Binding a Helix and Strand on the Surface of Flavodoxin I

A surface that mixes long, charged side chains with small nonpolar ones poses a chemical problem: a binder must cover the nonpolar patches without stranding the charges away from water. The site on flavodoxin I from Bacillales was such a surface, with arginines and a lysine lying among alanines, phenylalanines and an isoleucine. The starting design was a 77-residue minibinder that approached it with two helices and their connecting loop.

Target sequence: MNYKSLKAAIIYASSTGNTLDLAGILQSCFRDFGVEPDLYNAREFRAEGLADLDFAVVATYTWGSGEIPKEMKQVYEAFEQHEVKHLITGAAGTGDRFYPYFCGAVDEFRDMLFVHTNLAATLKIELTPQDKDHERCRQFVKALLARMAI

Starting binder sequence: MSISKYPEKVFREHYELLQDILDVPDKEKNKEIILILMEEGLKELKELYEEGNEDVSEEDVEEGEEILEEYKKEISQ

Structure prediction before any mutation:
């Protein structure tokens, strides 16, 4: 399967660096399969590009009581307001089990992306990604790629 | 996927991993993707066994085949 012409974006928001680390691992996983994703900070992401993508991953932390962080609200609205049902998506994120609603922002994006996109997978990481999480990231990316063939 | 010194654990952990990341609303497509990825994982395990990897036994391959067949039966109902 030839992935070199495929367009992917990873859109991230990070407070303490955990989610940026996750985004970097996901970027490396895409590269291992021959796909070069564009990496966007949520504040820099522009909705005009959504229609041209084959894949998009949202990598978010969770704020407050299971809420989408402020900088991710415009990303959420961009997906919600555009007809991108062809776009294969994944919702990934980091959270802290000390607080209620572990990775609640991932759940919020999952539900919205299911309605407005071709949602393939979710990924919830506790704190900073550990060695065991790298294989989870790899399979998450493989799931997105496999979704294209069906 | 990294095959460890406990190959049977790796394939069962692989199955459980897939169940976790593919627990999304599109259940029928997710079942198909899980099957594809499980078949790929089993193929890799068999290749390691055929290449003489000392960490993979015939029993490990047989357990992987059983897990895959159980899953196939589950999704065909």
């Amino acid at each position: 399967m030839n992935y070199k012409s495929l367009k992917a974006a990873i859109i991230y928001a990070s407070s303490t660096g955990n989610t940026l680390d996750l985004a970097g691992i996901l970027q490396s996983c895409f590269r291992d399969f021959g796909v070069e994703p564009d990496l966007y900070n949520a504040r820099e992401f522009r909705a005009e590009g959504l229609a041209d993508l084959d894949f998009a991953v949202v990598a978010t932390y969770t704020w407050g009581s299971g809420e989408i962080p402020k900088e991710m609200k415009q990303v959420y609205e961009a997906f919600e307001q555009h007809e991108v049902k062809h776009l294969i998506t994944g919702a990934a994120g980091t959270g802290d089990r000390f607080y209620p609603y572990f990775c609640g922002a991932v759940d919020e994006f999952r539900d919205m992306l299911f309605v407005h996109t071709n949602l393939a997978a979710t990924l919830k990481i506790e704190l900073t990604p550990q060695d065991k999480d790298h294989e989870r990231c790899r399979q998450f990316v493989k799931a997105l790629l496999a979704r294209m063939a069906i | 996927m990294s095959i460890s010194k406990y190959p049977e654990k790796v394939f069962r952990e692989h199955y459980e991993l897939l169940q976790d990341i593919l627990d999304v609303p599109d259940k029928e497509k997710n079942k198909e993707i899980i099957l594809i990825l499980m078949e790929e994982g089993l193929k890799e395990l068999k290749e390691l066994y055929e290449e003489g990897n000392e960490d993979v036994s015939e029993e490990d391959v047989e357990e992987g085949e059983e897990i895959l067949e159980e899953y196939k039966k589950e999704i065909s109902q």

All structures and effects described here are model predictions, plausible but never checked by experiment. Each mutant carried one mutation in the binder and was compared with the parent sequence, meaning the best design up to that point.

1. Leu37Ser altered a residue of the binder's second helix that lay against target Lys142 and Ala143. Predicted affinity decreased, and the parent sequence was kept. Serine only grazed target Gln139. Although binder Asp23 gained a salt bridge to target Arg110, the small polar side chain probably could not replace leucine's cover over the alanine and the lysine's hydrocarbon stem.

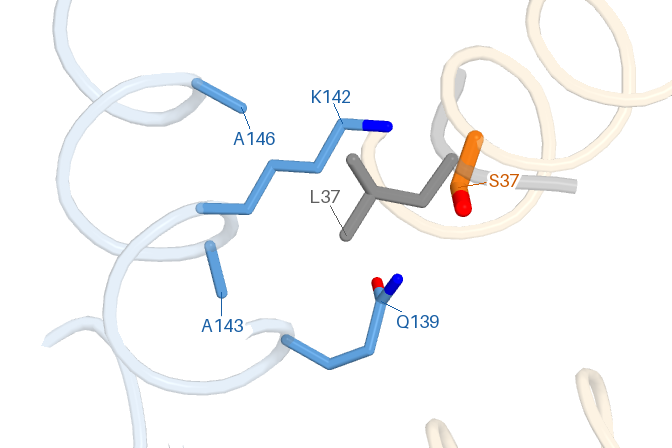
Leu37Ser near target Gln139, Lys142 and Ala143, with the old side chain in gray, the new one in orange and target residues in blue. Throughout, dashed lines are the polar contacts of just the one model drawn; the text goes by what most predictions agree on, which may be fewer bonds.

2. In the first helix, Ile21 touched target Gln139 and Phe140 and formed a backbone-to-backbone hydrogen bond with target Thr122. Ile21Tyr was predicted to impair binding severely and was discarded. The model could not place this mutant reliably. A plausible explanation is that the long ring did not fit where the two backbones came so close.

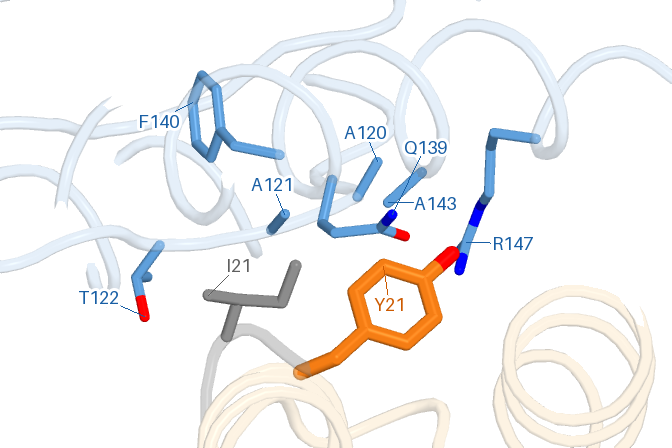
Ile21Tyr near target Thr122, Gln139 and Phe140.

3. His14Leu replaced a first-helix residue resting against target Gln139. Predicted affinity increased, and this mutant became the parent sequence. Leucine kept that contact, while in the binder's loop Val24 reached target Phe114 and Asp23 paired with target Arg110, near the like-charged Asp107. Leucine favors helices more than histidine does and may have steadied this one, as well as covering the glutamine's stem.

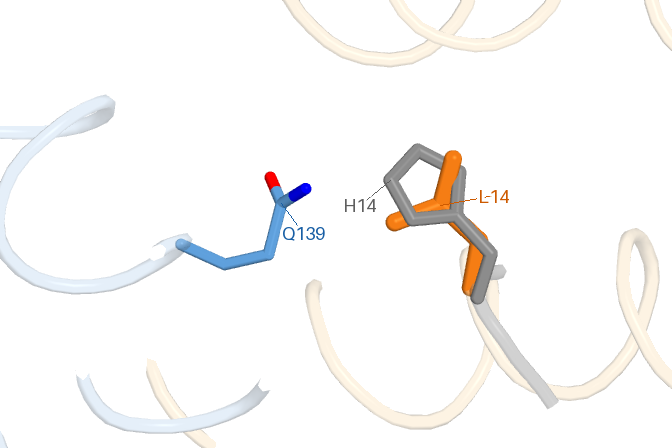
His14Leu beside target Gln139.

4. Leu37Tyr put an aromatic ring in place of the leucine contacting target Lys142 and Ala143. Predicted affinity fell sharply, so leucine stayed. Tyrosine hydrogen-bonded to target Gln139 and to the backbone of Gln139 and Ala143, but binder Leu17, Leu18 and Ile21 each lost a contact, Ile21 with target Phe140. The ring may have crowded the first helix away. Together with serine, it suggested that a medium-sized nonpolar side chain suited this position.

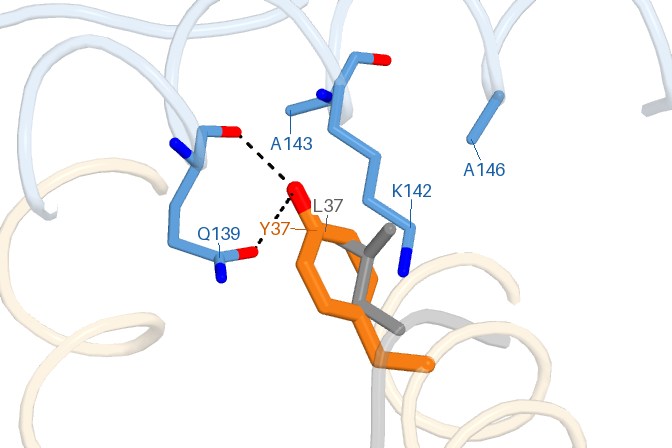
Leu37Tyr among target Gln139, Lys142 and Ala143.

5. Glu40, in the second helix, formed a salt bridge with target Lys142. Glu40Phe left predicted affinity essentially unchanged and was not adopted. The ring lay against the target's Phe33 and Lys142, while binder Asp26 lost its salt bridge to target Arg147. In this sequence, the new nonpolar contact may have roughly offset the lost charge pairs.

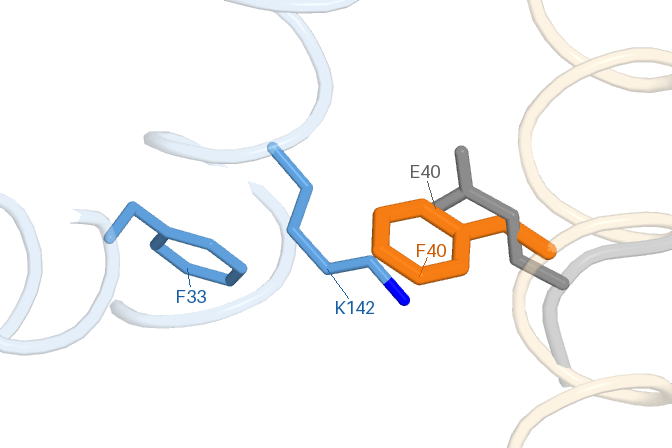
Glu40Phe with the target's Phe33 and Lys142.

6. Glu32Phe changed a second-helix residue that touched target Ile150. The mutation was predicted to improve binding and was carried forward with Leu14 in the new parent sequence. Phenylalanine touched the same isoleucine, although binder Ile33 lost contact with target Ala143 and Arg147. An uncharged side chain was probably a better neighbor for the nonpolar isoleucine than a carboxylate, which is costly to shield from water.

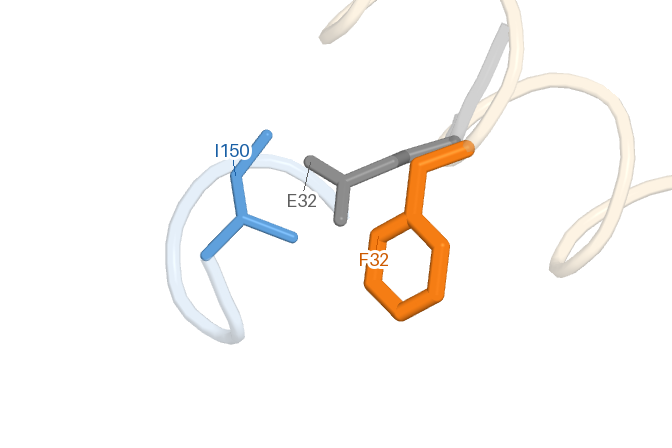
Glu32Phe beside target Ile150.

7. Lys29, early in the second helix, lay along target Arg147 and Ile150, its positive charge close to the arginine's. With Lys29Leu, predicted affinity dropped steeply, and lysine was retained. Leucine made no lasting contact with the target, the binder shifted, and its loop lost contacts with target Thr122 and Phe114. Lysine's long, flexible chain apparently mattered more than any repulsion between the charges.

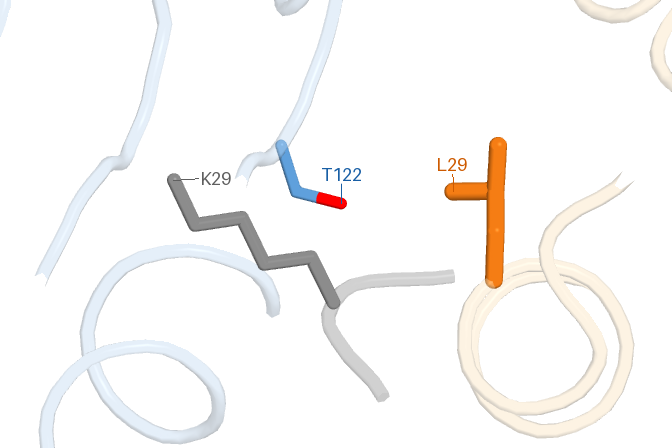
Lys29Leu with target Thr122, showing the old binder laid onto the new pose.

8. Phe32Gln exchanged the ring against target Ile150 for a neutral amide. The predicted effect on binding was negligible, and Phe32 remained in the parent sequence. Glutamine also touched Ile150, and binder Ile33 regained target Ala143. Since glutamine resembles glutamate in shape, the earlier gain probably owed more to removing the charge than to adding a ring.

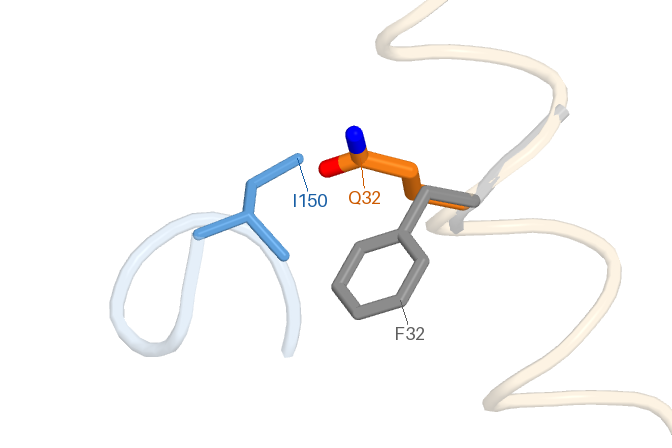
Phe32Gln beside target Ile150.

9. Glu40Phe was made again, now in the parent sequence containing Phe32, where Glu40 both lay against target Lys142 and formed a salt bridge with it. The mutation was predicted to impair binding greatly and was set aside. No trustworthy placement of the binder emerged. The contacts did not explain the difference from mutant 5, but a mutation tolerated in one background evidently need not be tolerated in another.

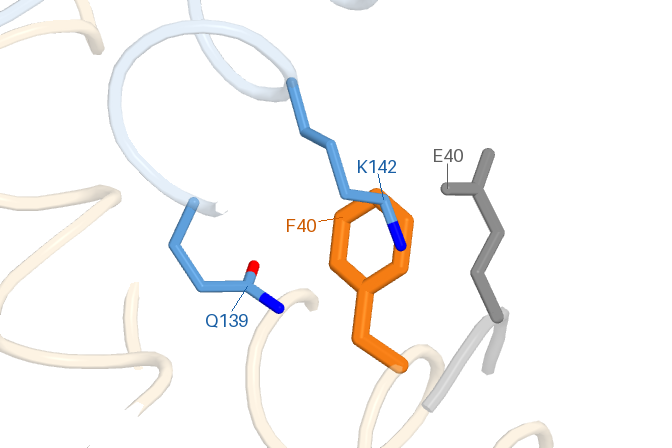
Glu40Phe near target Gln139 and Lys142, with the mutant laid onto the earlier design's pose.

10. Ile33Val removed one carbon from a second-helix side chain touching target Ala146 and Ile150. A large decrease in predicted affinity followed, and isoleucine was kept. Valine contacted target Ala143 and Ile150 instead. Binder Leu22 and Val24 reached target Ala121, while Val10 left target Glu135 and Asp23 lost its salt bridge to target Arg110. The shorter side chain may have seated the helix differently, with effects across the interface.

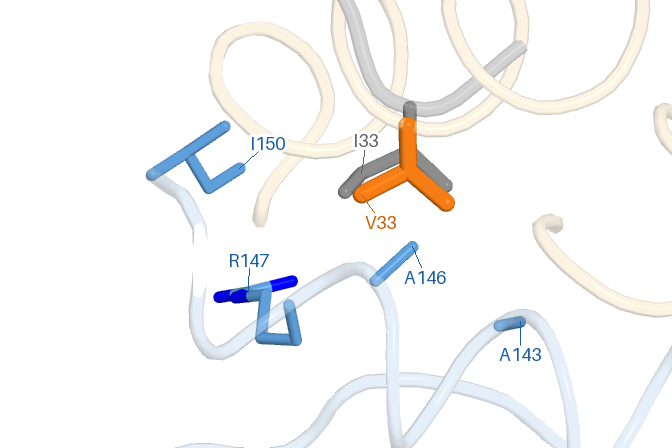
Ile33Val among target Ala143, Ala146, Arg147 and Ile150.

11. Leu17, in the first helix, nestled against target Glu135, Arg136 and Gln139. Leu17Met was predicted to impair binding and was not carried forward. Methionine touched the same residues, so the contacts alone gave no explanation. Its more flexible chain may have cost more to hold in place.

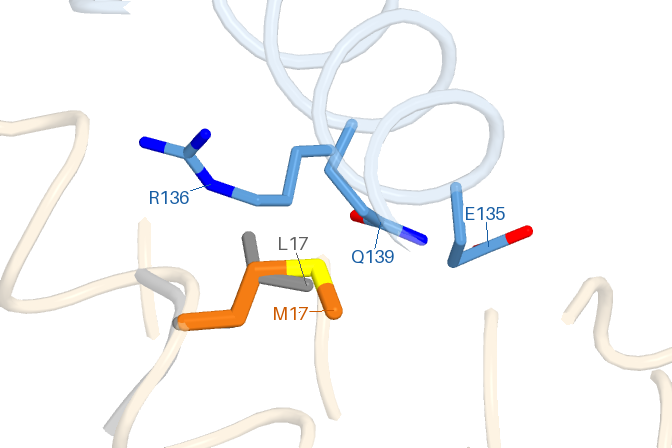
Leu17Met against target Glu135, Arg136 and Gln139.

12. Asp23Trp altered a loop residue that formed a salt bridge with target Arg110, touched target Thr122 and sat near the negative charge of target Asp107. Predicted affinity decreased greatly, leaving the parent sequence in place. Tryptophan lay against target Arg110 and Leu119, but binder Val24 lost target Phe114 and Ala120. The bulky ring probably disturbed its neighbor's fit in addition to sacrificing the charge pair.

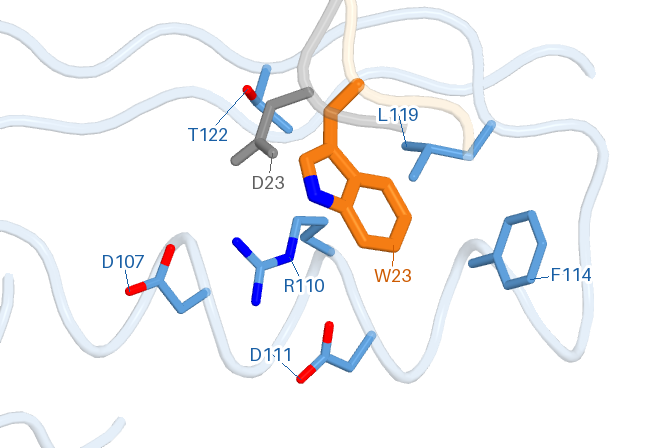
Asp23Trp near target Asp107, Arg110, Phe114, Leu119 and Thr122.

13. Lys29Gln substituted a neutral polar residue for the lysine beside target Arg147 and Ile150. Predicted affinity decreased, and lysine again stayed. Glutamine kept Ile150 but not Arg147, and the binder's loop lost target Thr122 and Ala120 while gaining Ala121. The penalty was smaller than with leucine, consistent with a need for reach: both replacements removed the like charge, but neither extended along the arginine.

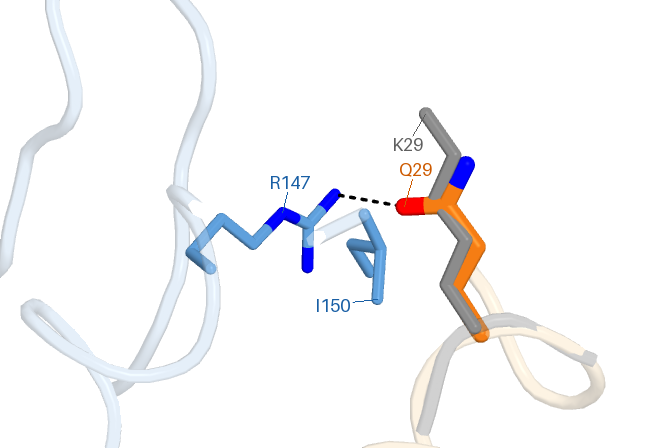
Lys29Gln beside target Arg147 and Ile150.

14. Ile33Leu moved the branch point of the side chain contacting target Ala146 and Ile150. The model predicted impaired binding, and the mutant was dropped. Leucine kept those contacts and added target Ala143 and Arg147, but binder Asp26 lost its salt bridge to that arginine. As valine had also fared worse, both the size and the shape of isoleucine seemed to matter.

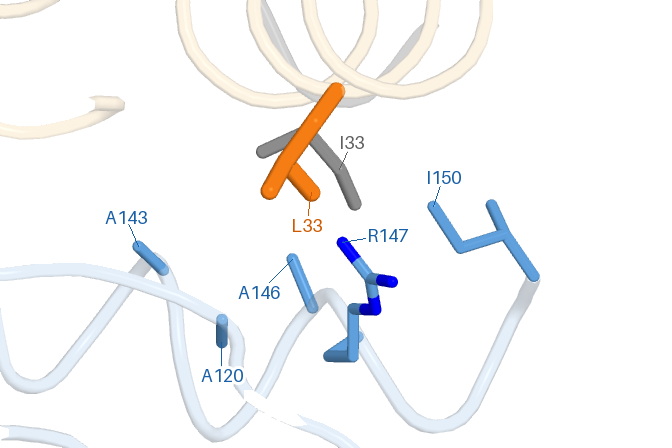
Ile33Leu among target Ala143, Ala146, Arg147 and Ile150.

15. Leu18Phe enlarged a first-helix residue adjoining target Gln139. Predicted affinity fell markedly, and leucine was retained. Phenylalanine still touched Gln139, and binder Val24 and Ile33 gained contacts, but binder Val10, Ile21 and Asp23 lost target Glu135, Phe140 and Thr122, respectively. As with Tyr37, a ring near Gln139 may have wedged the first helix out of position.

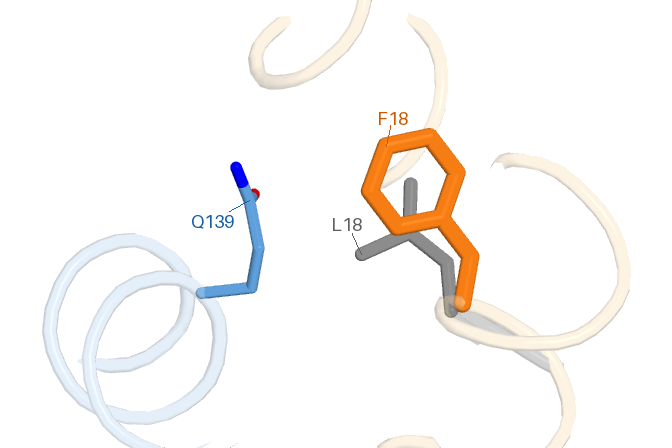
Leu18Phe beside target Gln139.

16. Ile36, in the second helix, only brushed target Ala146 and Ile150. Ile36Thr decreased predicted affinity and was not kept. Threonine made faint contact with Ala146 alone, while binder Ile33 gained target Ala143 and binder Val24 lost target Ala120. These small changes explained little, though isoleucine may have sheltered the nonpolar patch or supported the helix better.

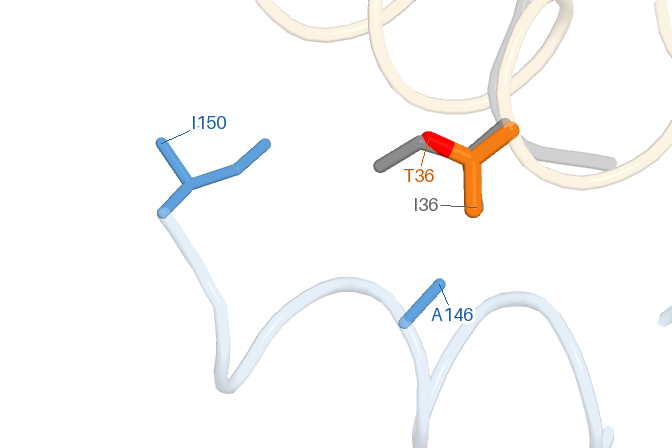
Ile36Thr near target Ala146 and Ile150.

The best design overall was mutant 6, which combined His14Leu with Glu32Phe. Its predicted affinity was much higher than that of the starting design, and its interface was modelled with confidence.

Final binder sequence: MSISKYPEKVFRELYELLQDILDVPDKEKNKFIILILMEEGLKELKELYEEGNEDVSEEDVEEGEEILEEYKKEISQ

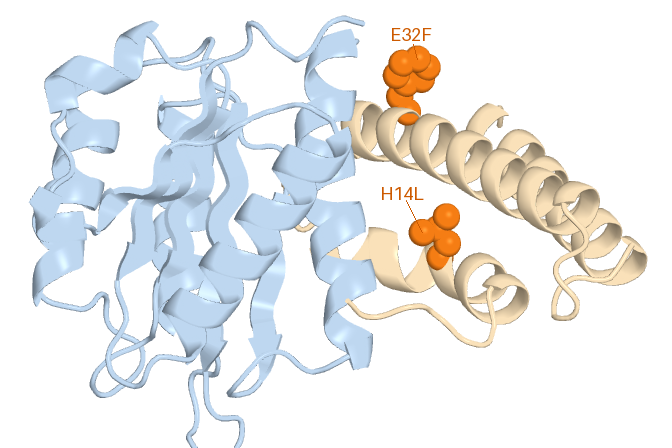
The final complex, with the target in pale blue, the binder in pale orange and the side chains that differ from the start as orange spheres.

The predictions favored closely fitted aliphatic side chains at the center of this interface. Binder Leu14, Leu17, Leu18 and Ile21 surrounded target Gln139, with Ile21 also reaching Phe140 and bonding to the backbone of Thr122. Binder Ile33 covered target Ala146 and Ile150, supported by Ile36, and Leu37 covered target Lys142 and Ala143. Beside target Ile150, the model preferred an uncharged residue at binder position 32, aromatic or amide, and the long chain of lysine at 29.

Around this center, binder Val24 and Pro25 rested on target Phe114, and acidic residues met the target's positive charges: Asp20 with Arg136, Asp23 with Arg110, Asp26 with Arg147, Glu40 with Lys142, and Glu44 with Arg138 and Lys142. Of these, only Asp23 and Glu40 were mutated, and neither gained from an aromatic replacement. The predictions also argued against rings at binder positions 18, 21 and 37, against shortening the side chains at 29, 33, 36 and 37, and against even conservative exchanges at 17 and 33.